# Fitting a minibinder to prefoldin subunit 1

A phenylalanine stands on a short strand of prefoldin subunit 1 from leotiomyceta, at a site where strands meet helices bearing leucines and charged side chains. This protein is our target, and our binder is a 78-residue miniprotein.

Target sequence: MNQNTKVSPGPPNRLTTPSNTPTVSESPKLTRNPPKQLLQEIESRAIASQQQISLTKAHMTAKQRDIRMLQLTSKELSELPSETNVYEGCGKMFVNVPVDTVNKRLTRESGEAAAEITNLEKKLQYHETTNQKSRENLEQILKSGRA

Starting binder: SDEELAQFFSADILEALLAFLEEQLEQGFSDVRIIPTPNGSLIVQVEPPSNPEEARKKIKAEIERVKRILKIVEEREQ

This is the structural model for those sequences.
């Protein structure tokens, strides 16, 4: 199988580039074929996906702490009589709020946090897959370019 | 621990809590329970004390704890 597959017919002759006009068409885009630029693009994707992995994990950890705090807060509030005076911090002041209003909000916030954890797990899987594919692409290009 | 709680609260809410606790100490008849929430919010329960002397001791102890946490938060902002 030694047909000359390393010769593309026509080095840049396919691109008739009378590059005397500042057009979007071919002159700047011709550089997209050099191996260095392709490697830089793939390395950039691997770096970006790794940053997203780290950010997503940090968000998940923070959200998991929020859920634990919401559960503790709800447990403590459920032990109170229904007409107990409760104040909630708002900026620089505390305001009187009904216990039922706080409980409803905490229940809603717990559901939203659980849904966000599920979404963050999906994002994490996506970014891990993207990172792995970028690393595999890089390895293949380096193997192809070693000749 | 005070350092872990310092991660949840801003100086503003801690100053507000300190003012609230000092007001309760001046009134001299509150039993105060502080319940943290996510995002640095606080819930404060206030009820009549069954033992006023113990309630005053608890409020004084909470004031000192809040002052320690506020110092940690302020040192981070430097």
């Amino acid at each position: 199988m030694n047909q000359n597959t390393k010769v593309s017919p026509g080095p840049p002759n396919r691109l008739t580039t009378p590059s005397n006009t500042p057009t979007v068409s071919e002159s700047p885009k011709l550089t997209r074929n050099p191996p260095k630029q392709l490697l830089q693009e793939i390395e950039s994707r691997a770096i970006a996906s790794q940053q997203q992995i780290s950010l997503t994990k940090a968000h998940m950890t923070a959200k998991q702490r929020d859920i634990r705090m919401l559960q503790l807060t709800s447990k403590e509030l459920s032990e109170l009589p229904s007409e107990t005076n409760v104040y909630e911090g708002c900026g620089k002041m505390f305001v009187n709020v009904p216990v039922d209003t706080v409980n409803k909000r905490l229940t809603r916030e717990s559901g939203e946090a659980a849904a966000e954890i599920t979404n963050l797990e999906k994002k994490l899987q996506y970014h891990e897959t993207t990172n792995q594919k970028s690393r595999e692409n890089l390895e293949q290009i380096l193997k192809s370019g070693r000749a | 621990s005070d350092e872990e709680l310092a991660q949840f609260f801003s100086a503003d809410i801690l100053e507000a809590l300190l003012a609230f606790l000092e007001e309760q100490l001046e009134q001299g008849f509150s039993d105060v329970r502080i319940i943290p929430t996510p995002n640095g919010s606080l819930i404060v329960q206030v009820e009549p004390p069954s033992n006023p002397e113990e309630a005053r001791k608890k409020i004084k102890a909470e004031i000192e704890r809040v002052k320690r946490i506020l110092k940690i938060v302020e040192e981070r902002e430097q």

All structures and outcomes here are computed, not measured. Each mutant is built on and compared with the best design so far, the current lead.

## 1. Glutamine 45 to tyrosine

The starting binder has no reliable placement on the target, so Gln45, on its second strand, has no contacts we can trust. Would it bind better or worse with tyrosine there?

Prediction: Neither, it should be similar. The placement remains uncertain, and we keep the starting design.

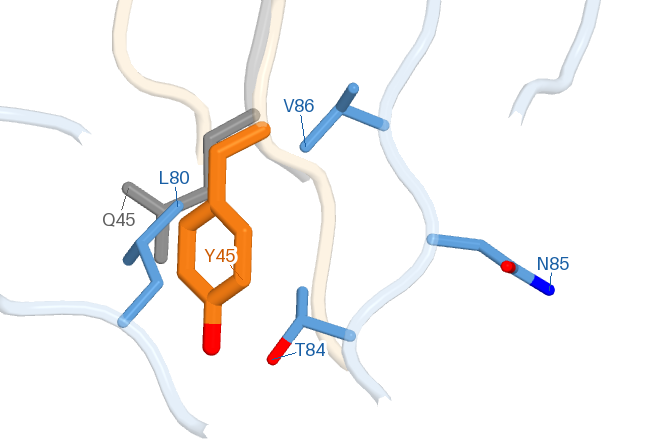
Glutamine 45 to tyrosine, with the old side chain gray, the new one orange, and target Leu80, Thr84, Asn85 and Val86 blue. In every panel, a dashed line is a polar contact in that particular model; the text goes by what most predictions agree on, which may be fewer bonds.

## 2. Isoleucine 43 to valine, glutamine 45 to isoleucine

Neither of these second-strand positions has defined contacts yet. Could you tell me whether replacing both gives the target a stronger partner?

Prediction: Yes, a far stronger one, which becomes the current lead. Binder Ile45 rests against target Leu77 and Leu80, while Val43 grazes the target's strand, Val102 and Arg105. An aliphatic side chain plausibly suits those leucines, though this mutant cannot separate the replacements.

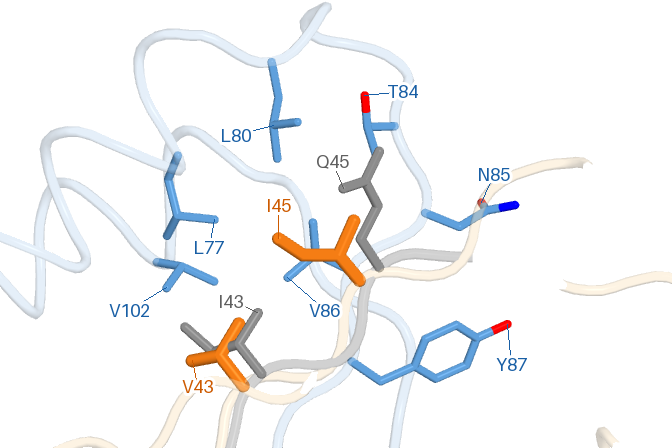
Isoleucine 43 to valine and glutamine 45 to isoleucine, with target Leu77, Leu80, Val86 and Val102.

## 3. Serine 41 to glutamine

On the binder's second strand, Ser41 just brushes target Arg105. Does the binder bind better with glutamine?

Prediction: Yes, better, and we carry it forward. Gln41 makes only light contact with target Gly89. Its longer reach may help, but so faint a contact hardly explains the gain.

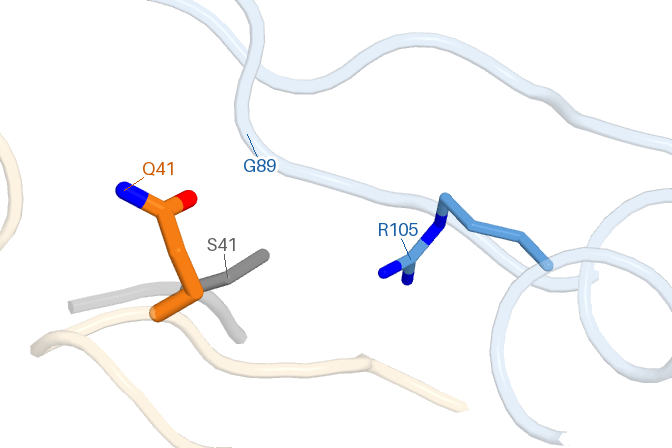
Serine 41 to glutamine, with target Gly89 and Arg105.

## 4. Leucine 42 to tyrosine

Next along the strand, binder Leu42 lies against target Phe94. Can we regard tyrosine here as beneficial?

Prediction: No, it is highly detrimental. Tyr42 still touches Phe94 and forms hydrogen bonds with the backbone of target Gly89 and Gly91. Despite other new contacts nearby, binder Ala16 and Leu17 lose target Phe94, and binder Phe20 loses target Tyr87. The larger ring probably displaces the binder's second helix.

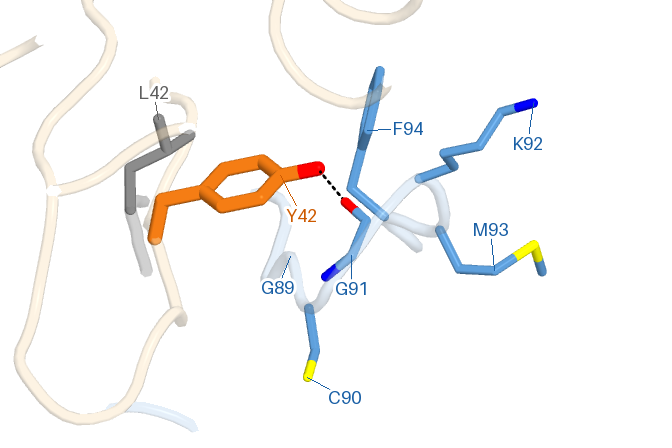
Leucine 42 to tyrosine, with target Gly89, Gly91 and Phe94.

## 5. Phenylalanine 8 to tyrosine, proline 38 to lysine

Phe8, in the binder's first helix, grazes target Met69. Pro38, on its first strand, sits against target Asp66, Met69 and Leu70. Would binding be better or worse after both replacements?

Prediction: Worse, apparently. Yet Tyr8 hydrogen-bonds to target Arg65, and Lys38 gives up Met69 for a salt bridge with target Glu109. Losing proline's rigidity may outweigh these polar gains, although either replacement could be responsible.

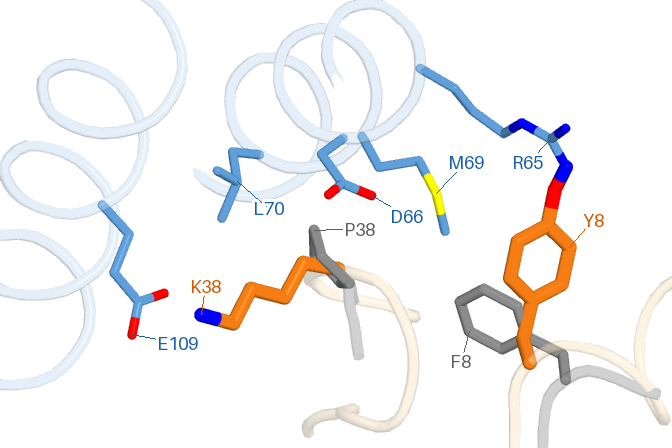
Phenylalanine 8 to tyrosine and proline 38 to lysine, with target Arg65, Asp66, Met69, Leu70 and Glu109.

## 6. Proline 38 to valine, glutamine 41 to serine

Binder Pro38 meets target Asp66, Met69 and Leu70, while Gln41 skims target Gly89. Would you expect this pair of replacements to make a stronger partner?

Prediction: No, a weaker one. Val38 loses Met69, and Ser41 holds no lasting contact. Serine has already fared worse than glutamine here, so we cannot tell what valine contributes.

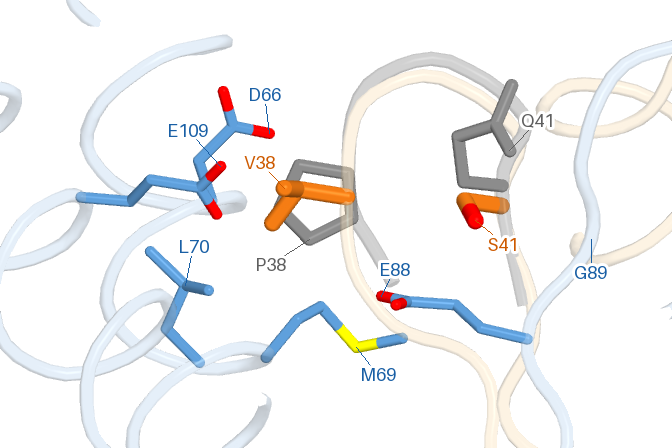
Proline 38 to valine and glutamine 41 to serine, with target Asp66, Met69, Leu70 and Gly89.

## 7. Leucine 17 to threonine

From the binder's second helix, Leu17 presses on target Phe94. Does the binder bind better with threonine?

Prediction: No, far worse. The binder no longer has a dependable position on the target. Threonine is shorter, more polar and less suited to a helix, so it probably weakens the hydrophobic cover over the ring.

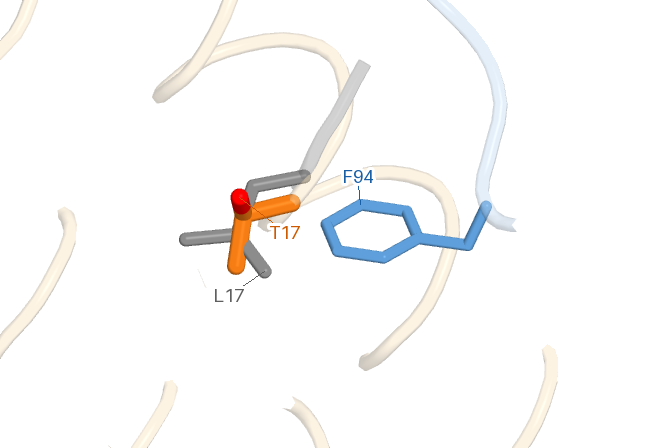
Leucine 17 to threonine, with target Phe94.

## 8. Leucine 42 to isoleucine

Binder Leu42 also contacts target Phe94. Can moving its side-chain branch closer to the backbone be counted as beneficial?

Prediction: Yes, it is beneficial, and this mutant becomes the current lead. Ile42 stays on Phe94. Binder Thr37 and Asn39 gain hydrogen bonds to target Arg105 and Glu109, respectively, and binder Gln41 settles against target Glu88. Isoleucine favors strands and may steady this region without adding bulk.

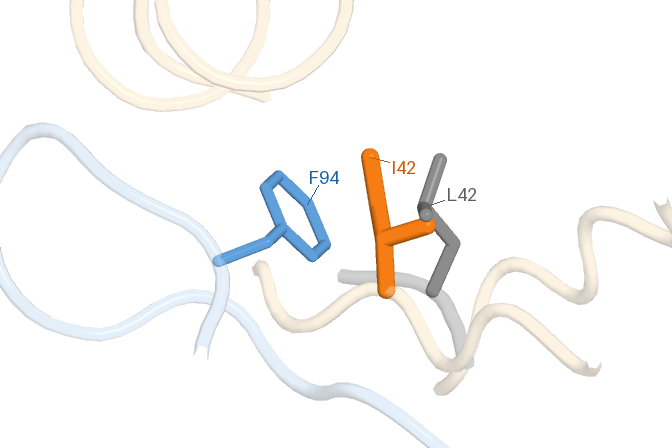
Leucine 42 to isoleucine, with target Phe94.

## 9. Alanine 16 to lysine, phenylalanine 20 to methionine

In the binder's second helix, Ala16 fits against target Lys92, Met93 and Phe94, and Phe20 against target Tyr87 and Phe94. Would these replacements leave binding better or worse?

Prediction: Much worse, apparently. No reliable bound arrangement remains. Lysine may crowd a tight space beside a positive target residue, and methionine gives up aromatic packing, but their effects are not separated.

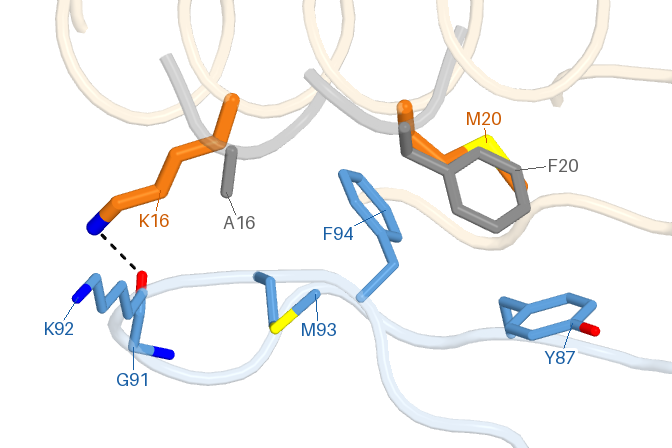
Alanine 16 to lysine and phenylalanine 20 to methionine, with target Tyr87, Lys92, Met93 and Phe94.

## 10. Isoleucine 42 to lysine

The current lead sets Ile42 against target Phe94. Could you say whether lysine gives the target a stronger partner?

Prediction: No, a far weaker one. The binder's placement becomes uncertain, probably because a charge is costly to bury among the hydrophobic groups around Phe94.

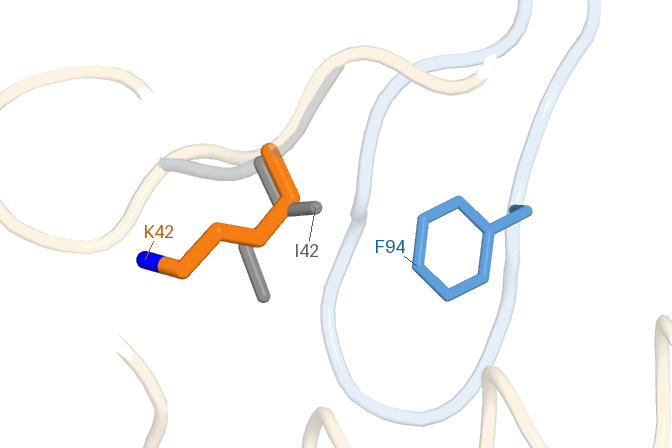
Isoleucine 42 to lysine, with target Phe94.

## 11. Arginine 33 to aspartate

Arg33, on the binder's first strand, forms a salt bridge with target Glu76. Does the binder bind better with its charge reversed?

Prediction: No, about the same, so arginine stays. Asp33 puts a negative charge near Glu76 at no evident cost. Perhaps water screens this pair, leaving the original bridge worth little.

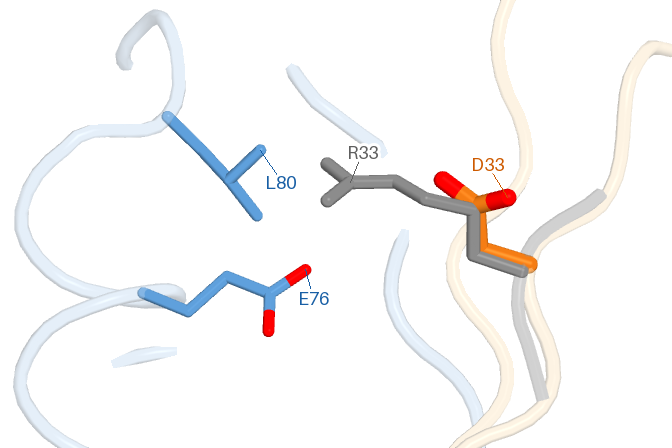
Arginine 33 to aspartate, with target Glu76 and Leu80.

## 12. Valine 43 to isoleucine

Binder Val43 lightly touches target Leu77, Val86, Tyr87, Glu88, Val102 and Arg105. Can restoring the original isoleucine be considered beneficial?

Prediction: No, it is inconsequential, and valine stays. Ile43 fits more closely against Leu77 and Val102, possibly offset by the lost hydrogen bond from binder Thr37 to target Arg105. This suggests that Ile45 supplies most of the gain in mutant 2.

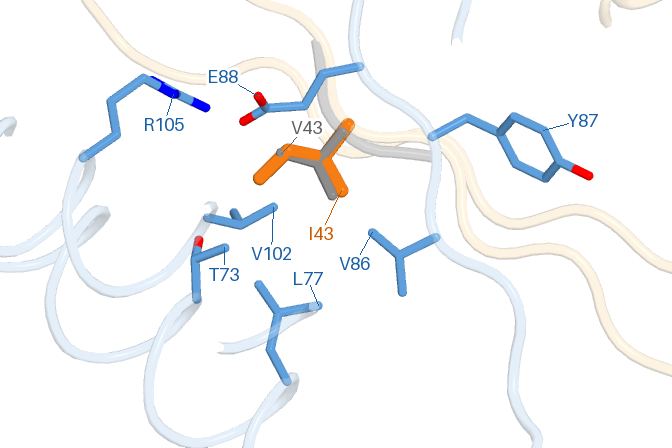
Valine 43 to isoleucine, with target Leu77, Val102 and Arg105.

## 13. Proline 38 to isoleucine, valine 43 to leucine

In the current lead, Pro38 contacts target Asp66 and Leu70, and Val43 sits loosely between the target's strand and helices. Would binding be better or worse after replacing both?

Prediction: Worse, it seems. Ile38 adds target Met69 and Glu109, and Leu43 leans on target Glu88 and Val102. However, binder Thr37 and Asn39 lose their hydrogen bonds, and binder Gln41 leaves Glu88. Extra bulk at either position may shift this segment.

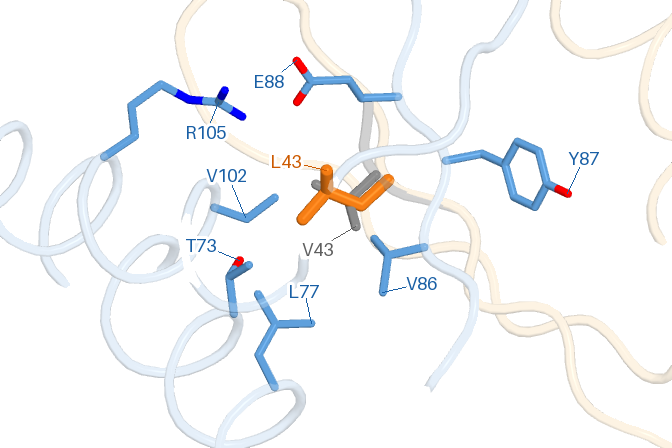
Valine 43 to leucine, with target Glu88, Val102 and Arg105.

## 14. Glutamine 41 to lysine

Binder Gln41 now lies against target Glu88, Gly89 and Arg105, hydrogen-bonding to the Gly89 backbone. Do you think lysine makes a stronger partner?

Prediction: No, an equivalent one, and we retain glutamine. Lys41 still contacts Arg105 and forms a salt bridge with target Glu109, but sits near the positive charges of target Arg105 and Arg108. Gains and losses may cancel.

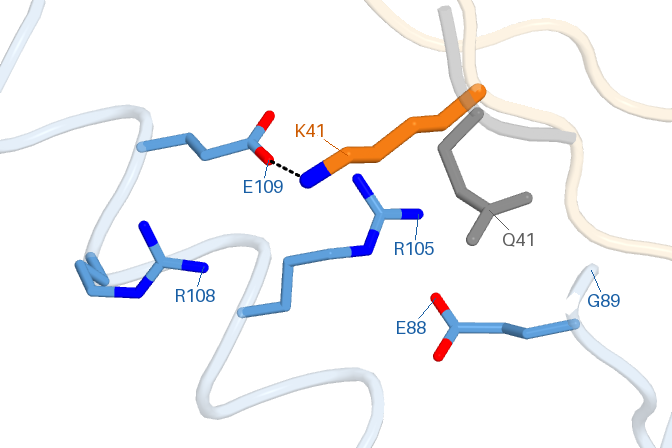
Glutamine 41 to lysine, with target Gly89, Arg105, Arg108 and Glu109.

## 15. Valine 44 to leucine, isoleucine 45 to aspartate

On the binder's second strand, Val44 pairs backbone to backbone with target Tyr87 and touches target Phe94, while Ile45 covers target Leu77 and Leu80. Does the binder bind better with both replaced?

Prediction: No, far worse. The complex has no trustworthy arrangement. Aspartate would bring charge against the leucines, and leucine might disturb the strand pairing; either could account for the loss.

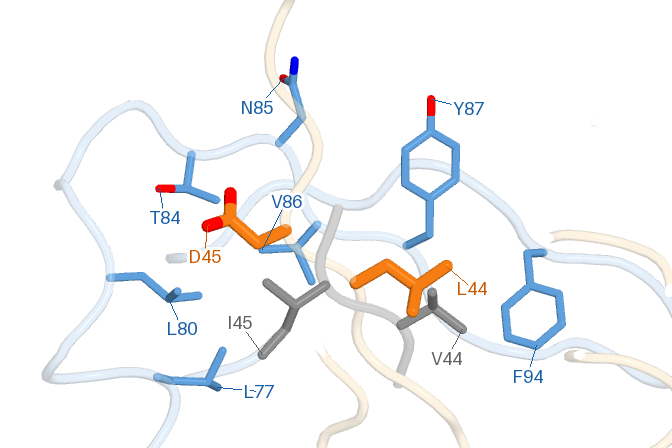
Valine 44 to leucine and isoleucine 45 to aspartate, with target Leu77, Leu80, Tyr87 and Phe94.

## 16. Threonine 37 to aspartate

Thr37, on the binder's first strand, hydrogen-bonds to target Arg105. Can a negative charge here be regarded as beneficial?

Prediction: No, it makes little difference, so threonine remains. Asp37 forms a salt bridge with Arg105 but also approaches target Glu109, whose repulsion may offset the attraction.

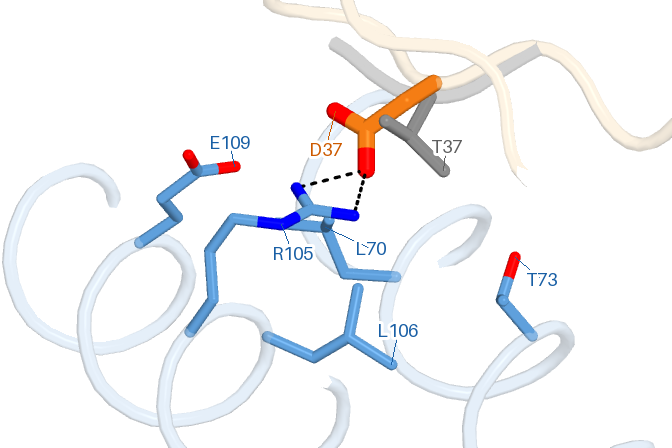
Threonine 37 to aspartate, with target Arg105 and Glu109.

## 17. Valine 43 to phenylalanine

Binder Val43 makes only glancing contacts, including those with target Val86, Glu88 and Val102. Could you judge whether an aromatic ring gives the target a stronger partner?

Prediction: No, a much weaker one. Phe43 presses on those residues, and binder Ile42 gains a backbone hydrogen bond with target Gly89, but binder Thr37 and Gln41 lose their hold on target Arg105. The ring is probably too large to fit without shifting its neighbors.

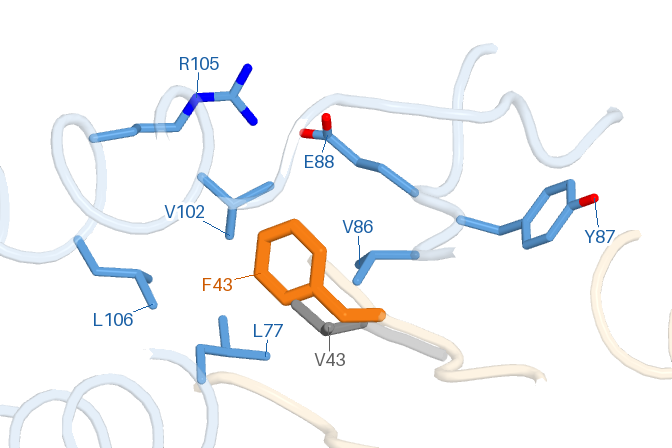
Valine 43 to phenylalanine, with target Val86, Glu88, Val102 and Arg105.

## 18. Glutamate 47 to serine

Farther along the binder's second strand, Glu47 brushes target Leu80 and Thr84. Would binding be better or worse with serine?

Prediction: Neither, it should be similar, and glutamate stays. Ser47 makes no persistent target contact, which suggests a peripheral position.

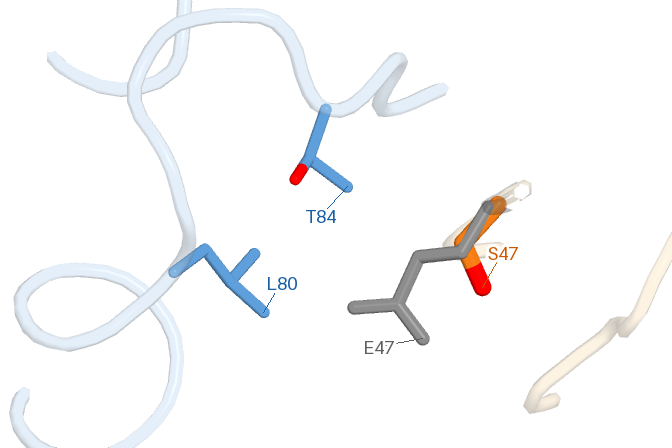
Glutamate 47 to serine, with target Leu80 and Thr84.

## What the target asks of a binder

The best design is mutant 8, predicted to bind far better than the start, with a confidently modelled interface. It carries serine 41 to glutamine, leucine 42 to isoleucine, isoleucine 43 to valine and glutamine 45 to isoleucine.

Final binder: SDEELAQFFSADILEALLAFLEEQLEQGFSDVRIIPTPNGQIVVIVEPPSNPEEARKKIKAEIERVKRILKIVEEREQ

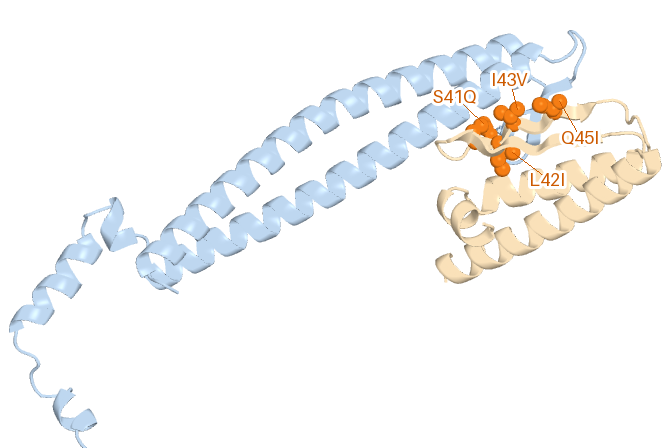
The final complex, with the target pale blue, the binder pale orange and side chains that differ from the start as orange spheres.

The predictions favor a hydrophobic enclosure for target Phe94, built from binder Ile13, Ala16, Leu17, Phe20, Ile42 and Val44. Isoleucine fares best of the residues tried at position 42. Alongside, binder Val44 and Val46 pair with the backbone of target Tyr87 and Asn85, and an aliphatic Ile45 covers target Leu77 and Leu80.

Elsewhere on the binder, they favor valine or isoleucine at 43 and a long polar side chain, glutamine or lysine, at 41. Proline seems worth keeping at 38, although it is never replaced alone. Binder positions 33, 37 and 47 tolerate the changes in charge tried, and no mutant with an added salt bridge improves predicted binding.

The predictions argue against aromatic bulk at binder positions 42 and 43, and against polar or charged side chains in the hydrophobic contacts, most clearly threonine at 17 and lysine at 42.